Client: My target is a sensor of an ECF-type sigma factor from Labilibaculum, or possibly one domain of it: MKQILIILTLVIAFSHSSTAQERGHGMHDHMSEKFAAQKISFITQKLELTPDEAQVFWPLYNELEKKKSENREQAKILFRKLRSSSEGLSDKELGVLSDELIEIKLQDANLQKEYHLKFKKVLSAKKILTLYHTEKQFQSMLLKQIKERGRHQHDEQE

The starting design is a 66-residue minibinder: DIDEYLEILEDMFYDAMNDLMDLLAAAESNGDFSEEFREAIRDAASFLKEVAETIELYEELKEEAQ

A model of the two together, with the target as the first chain:
Amino acid sequence: MKQILIILTLVIAFSHSSTAQERGHGMHDHMSEKFAAQKISFITQKLELTPDEAQVFWPLYNELEKKKSENREQAKILFRKLRSSSEGLSDKELGVLSDELIEIKLQDANLQKEYHLKFKKVLSAKKILTLYHTEKQFQSMLLKQIKERGRHQHDEQE
Amino acid sequence: DIDEYLEILEDMFYDAMNDLMDLLAAAESNGDFSEEFREAIRDAASFLKEVAETIELYEELKEEAQ
Repeated sequence: MKQILIILTLVIAFSHSSTAQERGHGMHDHMSEKFAAQKISFITQKLELTPDEAQVFWPLYNELEKKKSENREQAKILFRKLRSSSEGLSDKELGVLSDELIEIKLQDANLQKEYHLKFKKVLSAKKILTLYHTEKQFQSMLLKQIKERGRHQHDEQE
Repeated sequence: DIDEYLEILEDMFYDAMNDLMDLLAAAESNGDFSEEFREAIRDAASFLKEVAETIELYEELKEEAQ
């Protein structure tokens, strides 16, 4: 019971994160490609994907991640406009930007729902919930790795 | 490359922010203030705080490298 509640809570929060590695943005980023490979290895291992599952799952997952990344880039553009033009934007322009921000949130939710249904055709419910938990685990591990690297570099510059 | 790390961290920040907002909305909508929900909110907020702190670290590294 406690594990099921924790998994459901994490699935709700993680499903709306639209977390994506930066695969479609900065396509030549060395670090982004390295971390993408680590994520693939981590997920494949944790879900114990069979070859048949992996063959169908990974194209779907990569499709989702690309679309999430595109939505994130749209949001970044909107936030940049708001930051750089706050005193110069009319109420009408602000209205348009605010509508676009809400639309991006709706797109992210619909995208997650669409691919959840597609994952159900390939994976058991248990593996899908494990996927959502594993994605959060990977983000935490990645942050820890990046943080420790930064702390080490900072100490050497002193 | 410091700029590559900052880009990754910025993406993590936007995702972490959305996660916390969605979790808070789910808790309010369900009227659920159970220990499990409070722990999940605390964890999400802690992660978001840690991402912000790591961005500050890398911004400092970038400034010092000039």

Where does it sit?

Consultant: Across a mostly helical site. The binder's first helix meets target M31, F35 and the basic pair R72 and K76. Its second follows the target from Q139 to H154, and both reach target L143 and I146. These structures and all the binding changes are computed, not measured.

Client: Taking that design as the parent sequence, is binding tighter or looser after D19->T, F47->I and E50->W?

Consultant: Far looser, the prediction says. In the parent sequence, F47 rests against target Q139 and L143, E50 forms a salt bridge with target K147, and D19 is peripheral. The mutant has no reliable placement, so its contacts are unknown. Losing both an aromatic ring and a charge pair could explain it.

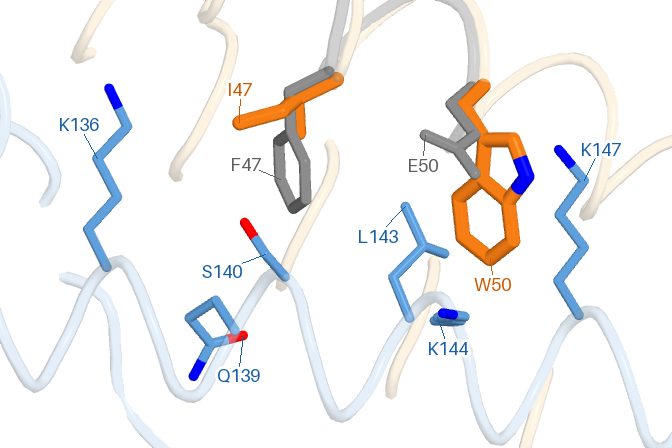
F47->I and E50->W laid onto the earlier pose near target Q139, L143 and K147, with old side chains gray, new ones orange and target residues blue. Each close-up shows one of several predicted models, with close polar atoms joined by dashes; a bond that most other predictions lack is treated as absent in the text.

Client: Evaluate the effect of E4->I, D15->T and L57->E on affinity.

Consultant: Predicted affinity decreases. I4 keeps contact with target M31 and reaches H28, but loses E4's hydrogen bond to the target H30 backbone. T15 cannot retain the salt bridge to target R72, and E57 leaves target G150, R151 and H154, where leucine lay. The binder also shifts, so the blame is hard to assign.

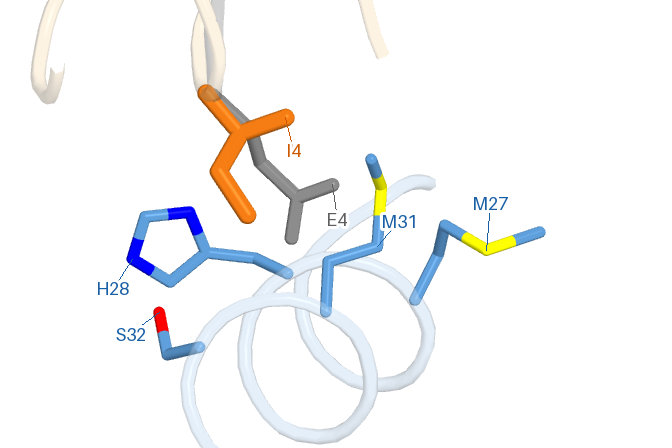
E4->I near target H28 and M31, with the old binder laid onto the new pose.

Client: Does combining M12->L, F13->R and E50->D sacrifice binding strength?

Consultant: No, modelled strength improves, and this mutant becomes the parent sequence. L12 keeps methionine's contacts with target Q139 and L143 and adds L142. Position 13 has no lasting target contact either way, while the shorter D50 only grazes target K147. As the pose adjusts, binder I8 reaches target I146 and binder D22 loses its bridge to target K105. Better hydrophobic packing is a plausible cause, though no replacement is isolated.

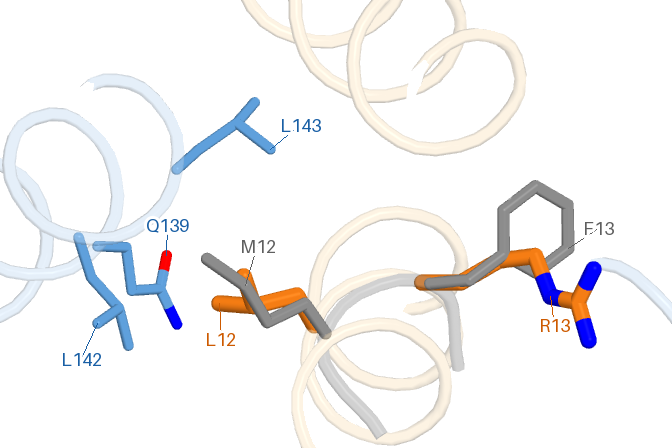
M12->L and F13->R, with target Q139, L142 and L143.

Client: Up, down or flat: how do E10->R, F47->I and E60->M affect binding?

Consultant: Down, as computed. R10 loses a faint contact with target K76, and M60 settles against target H154. Unlike phenylalanine, I47 hardly reaches target L143, and binder T54 loses that leucine too. I suspect the thinner cover over L143 matters most.

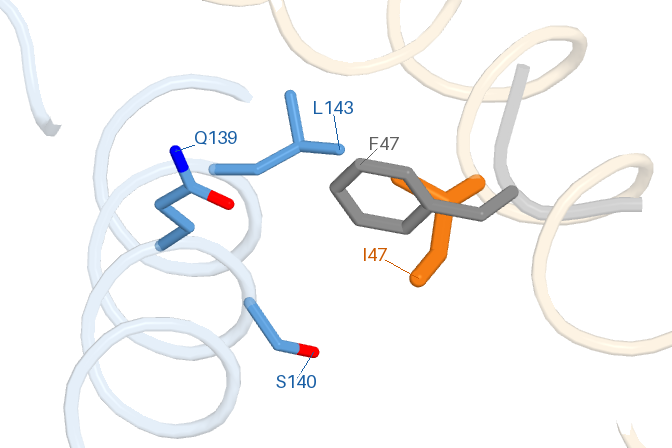
F47->I beside target Q139, S140 and L143.

Client: How does a mutant with E4->F, Y14->V and L61->T look for binding?

Consultant: Unremarkable, with predicted binding about unchanged. F4 spreads across target H28, M31, S32 and F35. V14 stays on target R72, exchanging A75 for K76, and T61 keeps target Q153 and H154 but loses G150. The pose moves and binder D11 loses its bridge to target R72, so gains and losses may cancel. The parent sequence stays.

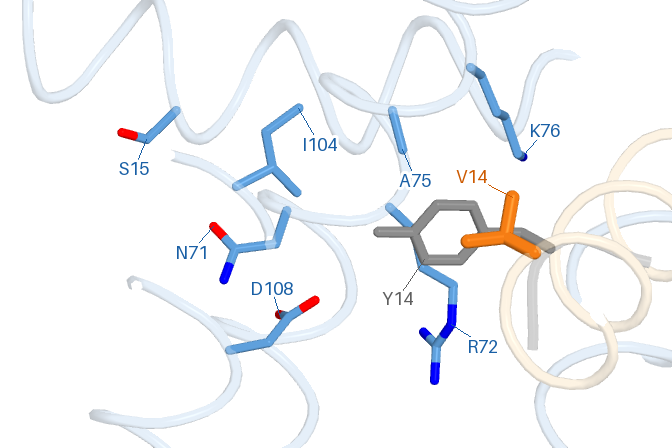
Y14->V near target R72, A75 and K76.

Client: Are L9->Y, L12->A and L61->A harmful or helpful?

Consultant: Very harmful, apparently: the model finds no dependable pose. In the parent sequence, L9 touches target I146, L12 covers target Q139, L142 and L143, and L61 meets target G150, Q153 and H154. Alanines would leave gaps and tyrosine might crowd its neighbours, but that is inference.

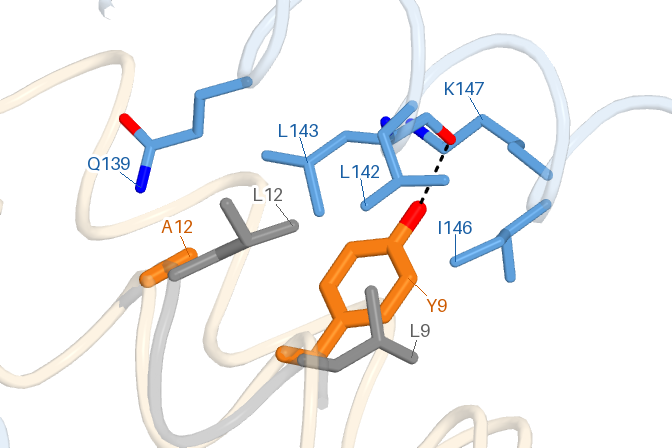
L9->Y and L12->A, with target L142, L143 and I146.

Client: Tighter or looser after E4->N and V51->I?

Consultant: Neither, really, in the model. N4 replaces a like-charge approach to target D29 with a hydrogen bond, but no longer lies against target M31. I51 touches target L143 just as valine does. Both positions seem to have some latitude, though neither replacement is kept.

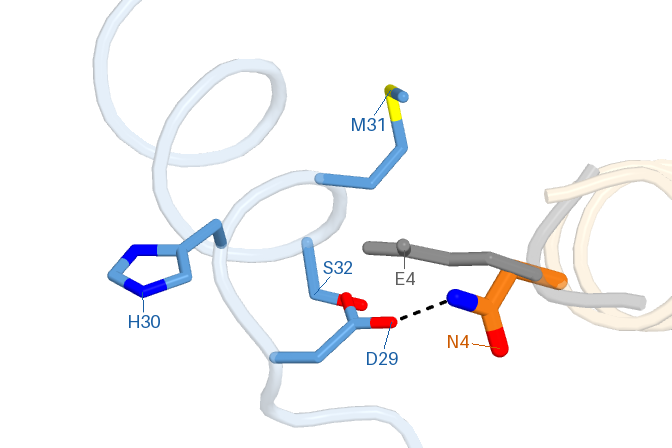
E4->N beside target D29 and M31.

Client: What do D22->W and F47->L do to affinity?

Consultant: Computed affinity falls sharply. W22 lies against target I12, A13 and H16, where aspartate made only glancing contact. L47 keeps target Q139 but loses L143. As with isoleucine, a smaller hydrophobe seems unable to fill the ring's place, although the bulky tryptophan may contribute. Added contact is evidently no guarantee of a better prediction.

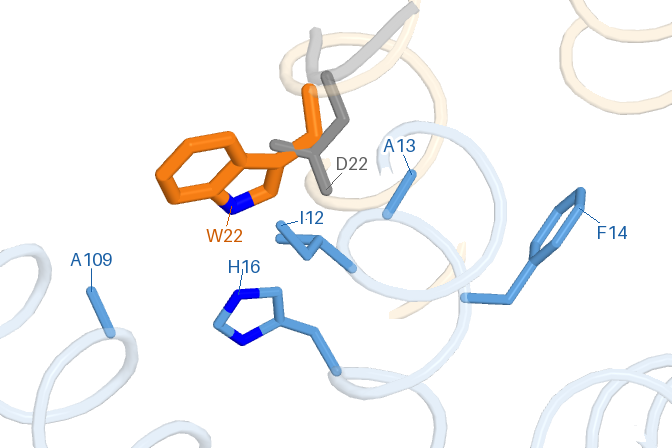
D22->W near target I12, A13 and H16.

Client: Is strength sacrificed with I2->E, D11->Y and D22->H?

Consultant: Yes, predicted strength is sacrificed. E2 gains a salt bridge to target R149 and a hydrogen bond to target Q153, while H22 makes no lasting contact. Y11 still leans on target R72 but cannot reproduce aspartate's bridges to R72 and K76. That loss may outweigh the new bridge, though the pose also changes.

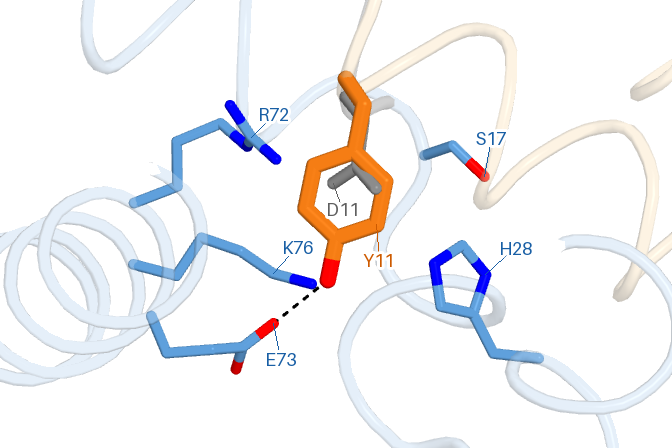
D11->Y beside target R72, E73 and K76.

Client: Do Y5->Q and F47->Y send binding up, down or leave it flat?

Consultant: Far down, by the prediction. Q5 only brushes target M31, F35, I146 and R149, which tyrosine sits firmly against, and binder L12 loses target L142. Y47 keeps target Q139 and L143, though its hydroxyl could be awkward beside a leucine. Either replacement, or both, could be responsible.

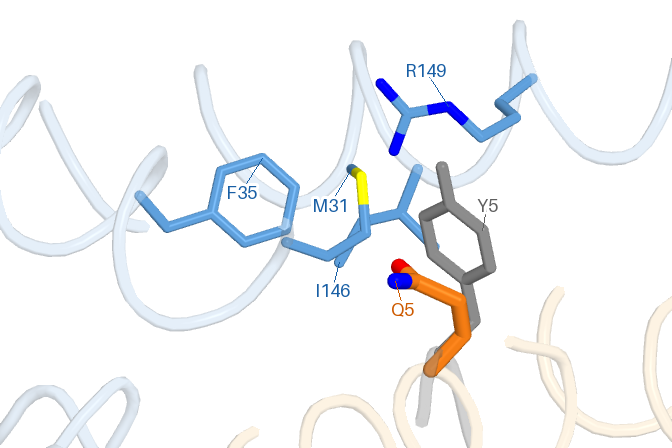
Y5->Q among target M31, F35, I146 and R149.

Client: How do E7->K and D11->L look?

Consultant: Poor; modelled binding deteriorates. K7 removes a like-charge approach to target D29 but only skims target R23 and H28. L11 gives up the bridges to target R72 and K76 and scarcely meets R72 at all. A nonpolar side chain seems a poor partner for that basic pair.

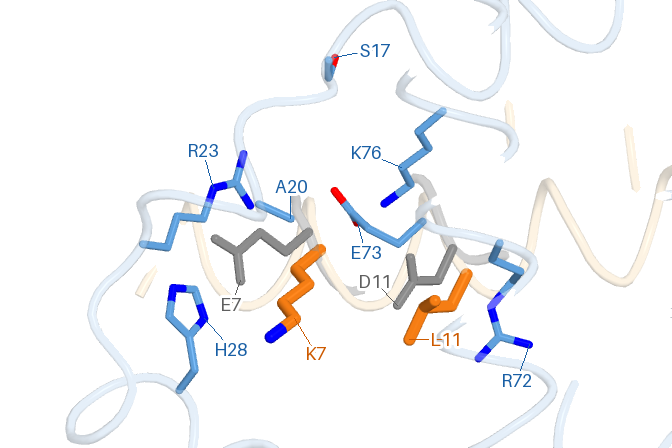
D11->L and E7->K near target R23, H28, R72 and K76.

Client: Is Y5->I with D11->N helpful or harmful?

Consultant: Neither, apparently, in the prediction, so the parent sequence stands. N11 loses the salt bridges but stays against target R72 and hydrogen-bonds to K76, suggesting that a short polar group can substitute for the charge. I5 loses most of tyrosine's contacts, and binder I8 leaves target I146. The contacts don't explain why that costs so little.

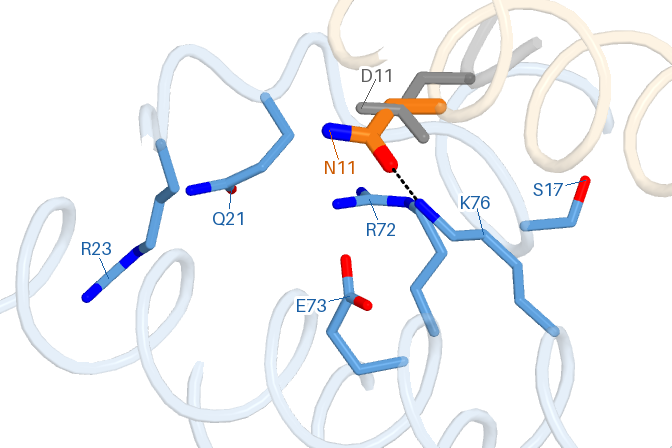
D11->N beside target R72, E73 and K76.

Client: Tighter or looser with L12->S and M21->G?

Consultant: Looser, as modelled. S12 loses target L142 and L143 and just grazes Q139, and binder I8 comes off target I146. A small polar residue probably leaves those leucines poorly covered. Position 21 has no stable target contact before or after, but glycine could weaken the binder's helix.

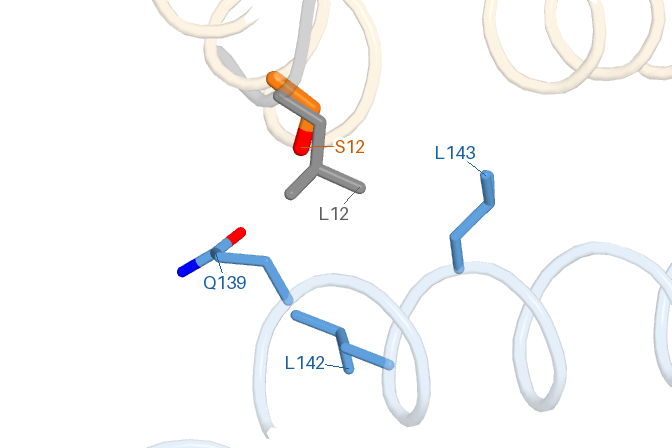
L12->S facing target Q139, L142 and L143.

Client: Evaluate F37->A with L61->I for affinity.

Consultant: Predicted affinity increases, and this mutant is now the parent sequence. I61 meets the same target residues as leucine, G150, Q153 and H154, while position 37 has no consistent target contact in either form. The contacts leave the gain unexplained, and I can't credit either replacement alone.

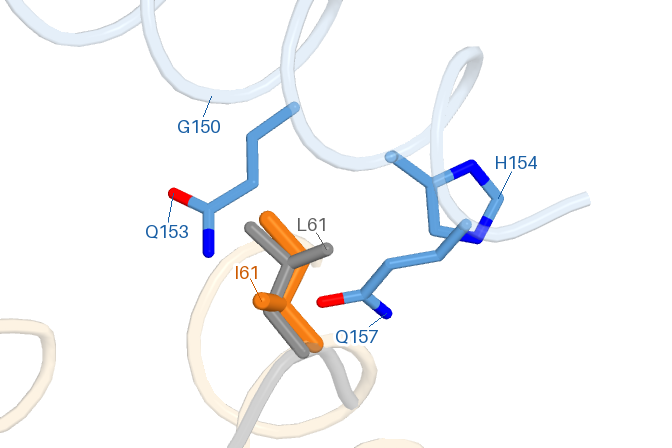
L61->I beside target G150, Q153 and H154.

Client: Do Y5->I and Y58->W sacrifice strength?

Consultant: No, computed strength is about preserved, and the parent sequence stays. I5 touches only target M31, giving up F35, I146 and the hydrogen bond to R149. W58 keeps a hydrogen bond to the target I146 backbone, loses the one to G150, and extends onto target R149 and Q153. The larger ring might compensate, but I5 is also tolerated without it.

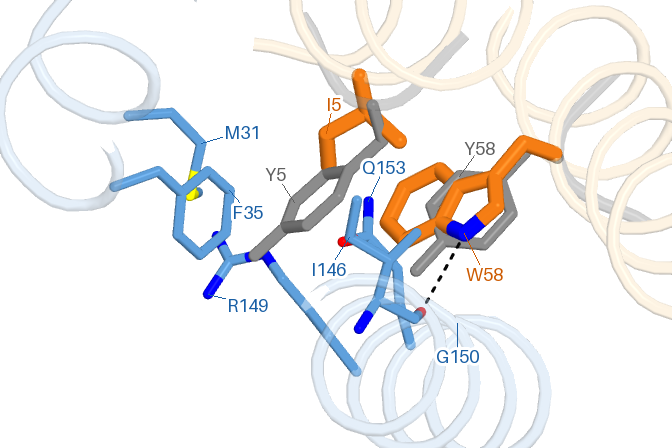
Y58->W and Y5->I around target M31, I146, R149 and G150.

Client: Up, down or flat for D11->E, D15->N and E60->F?

Consultant: Down, in the model. E11 keeps the bridge to target R72, but loses K76 and approaches the like-charged target E65. N15 gives up its own bridge to R72. F60 stays against target H154 without glutamate's hydrogen bond. These polar losses may add up, and keeping the charge at position 11 doesn't preserve its geometry.

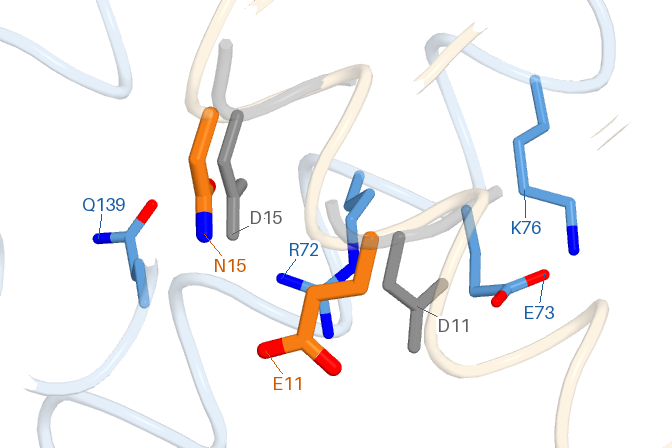
D11->E and D15->N near target R72, K76 and Q139.

Client: How does Y5->I with D11->N look on the current parent sequence?

Consultant: Unremarkable again, with expected binding about the same. N11 once more touches target R72 and hydrogen-bonds to K76 in place of the salt bridges. I5 only brushes target I146 and R149, and binder I8 loses I146. The pair is tolerated in both backgrounds, without an advantage in either.

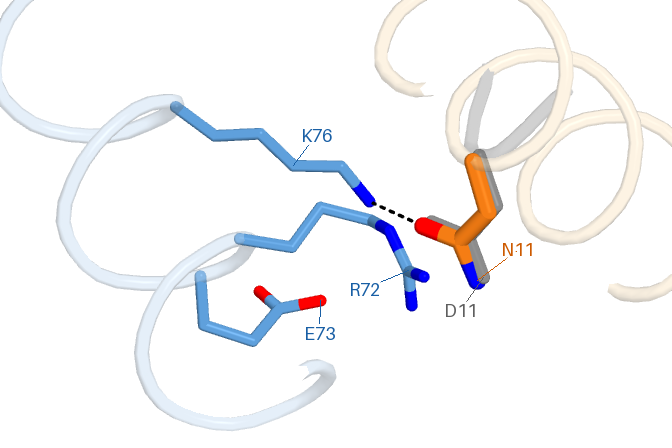
D11->N with target R72, E73 and K76.

Client: Which design comes out best overall?

Consultant: The one carrying M12->L, F13->R, E50->D, F37->A and L61->I. It is predicted to bind better than the start, with a confidently modelled interface: DIDEYLEILEDLRYDAMNDLMDLLAAAESNGDFSEEAREAIRDAASFLKDVAETIELYEEIKEEAQ

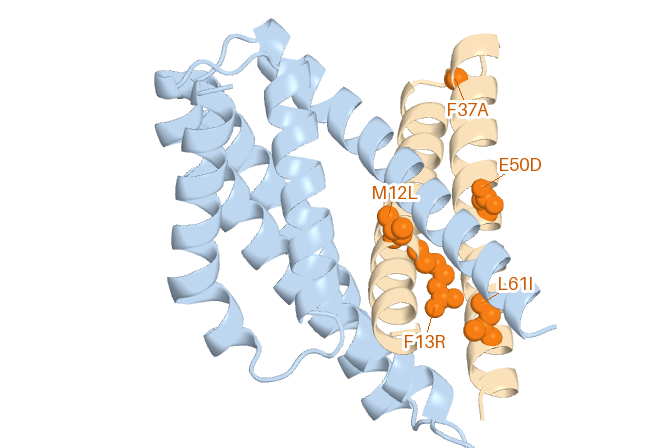
The whole final complex, with the target pale blue, the binder pale orange and side chains that differ from the start as orange spheres.

Client: So what does this target want from a binder?

Consultant: The predictions favor hydrophobic cover over target L142, L143 and I146, supplied by binder I8, L9, L12, F47, V51 and Y58, with T54 alongside. Leucine at 12 and phenylalanine at 47 look the safest choices. Further along, binder L57 and I61 lie against target G150 and H154, and binder E60 hydrogen-bonds to H154.

At target R72 and K76, they favor short polar partners: aspartate or asparagine at binder position 11, and aspartate at 15. In the final model, binder D19 and D50 also pair with target K136 and K147. Binder position 4 accepts varied chemistry, and Y5, despite its broad contacts, can give way to isoleucine.

They argue against alanine or serine at 12, isoleucine, leucine or tyrosine at 47, and tyrosine, leucine or glutamate at 11. Each of those appears only alongside other replacements, so these are patterns across mutants, with no single cause established.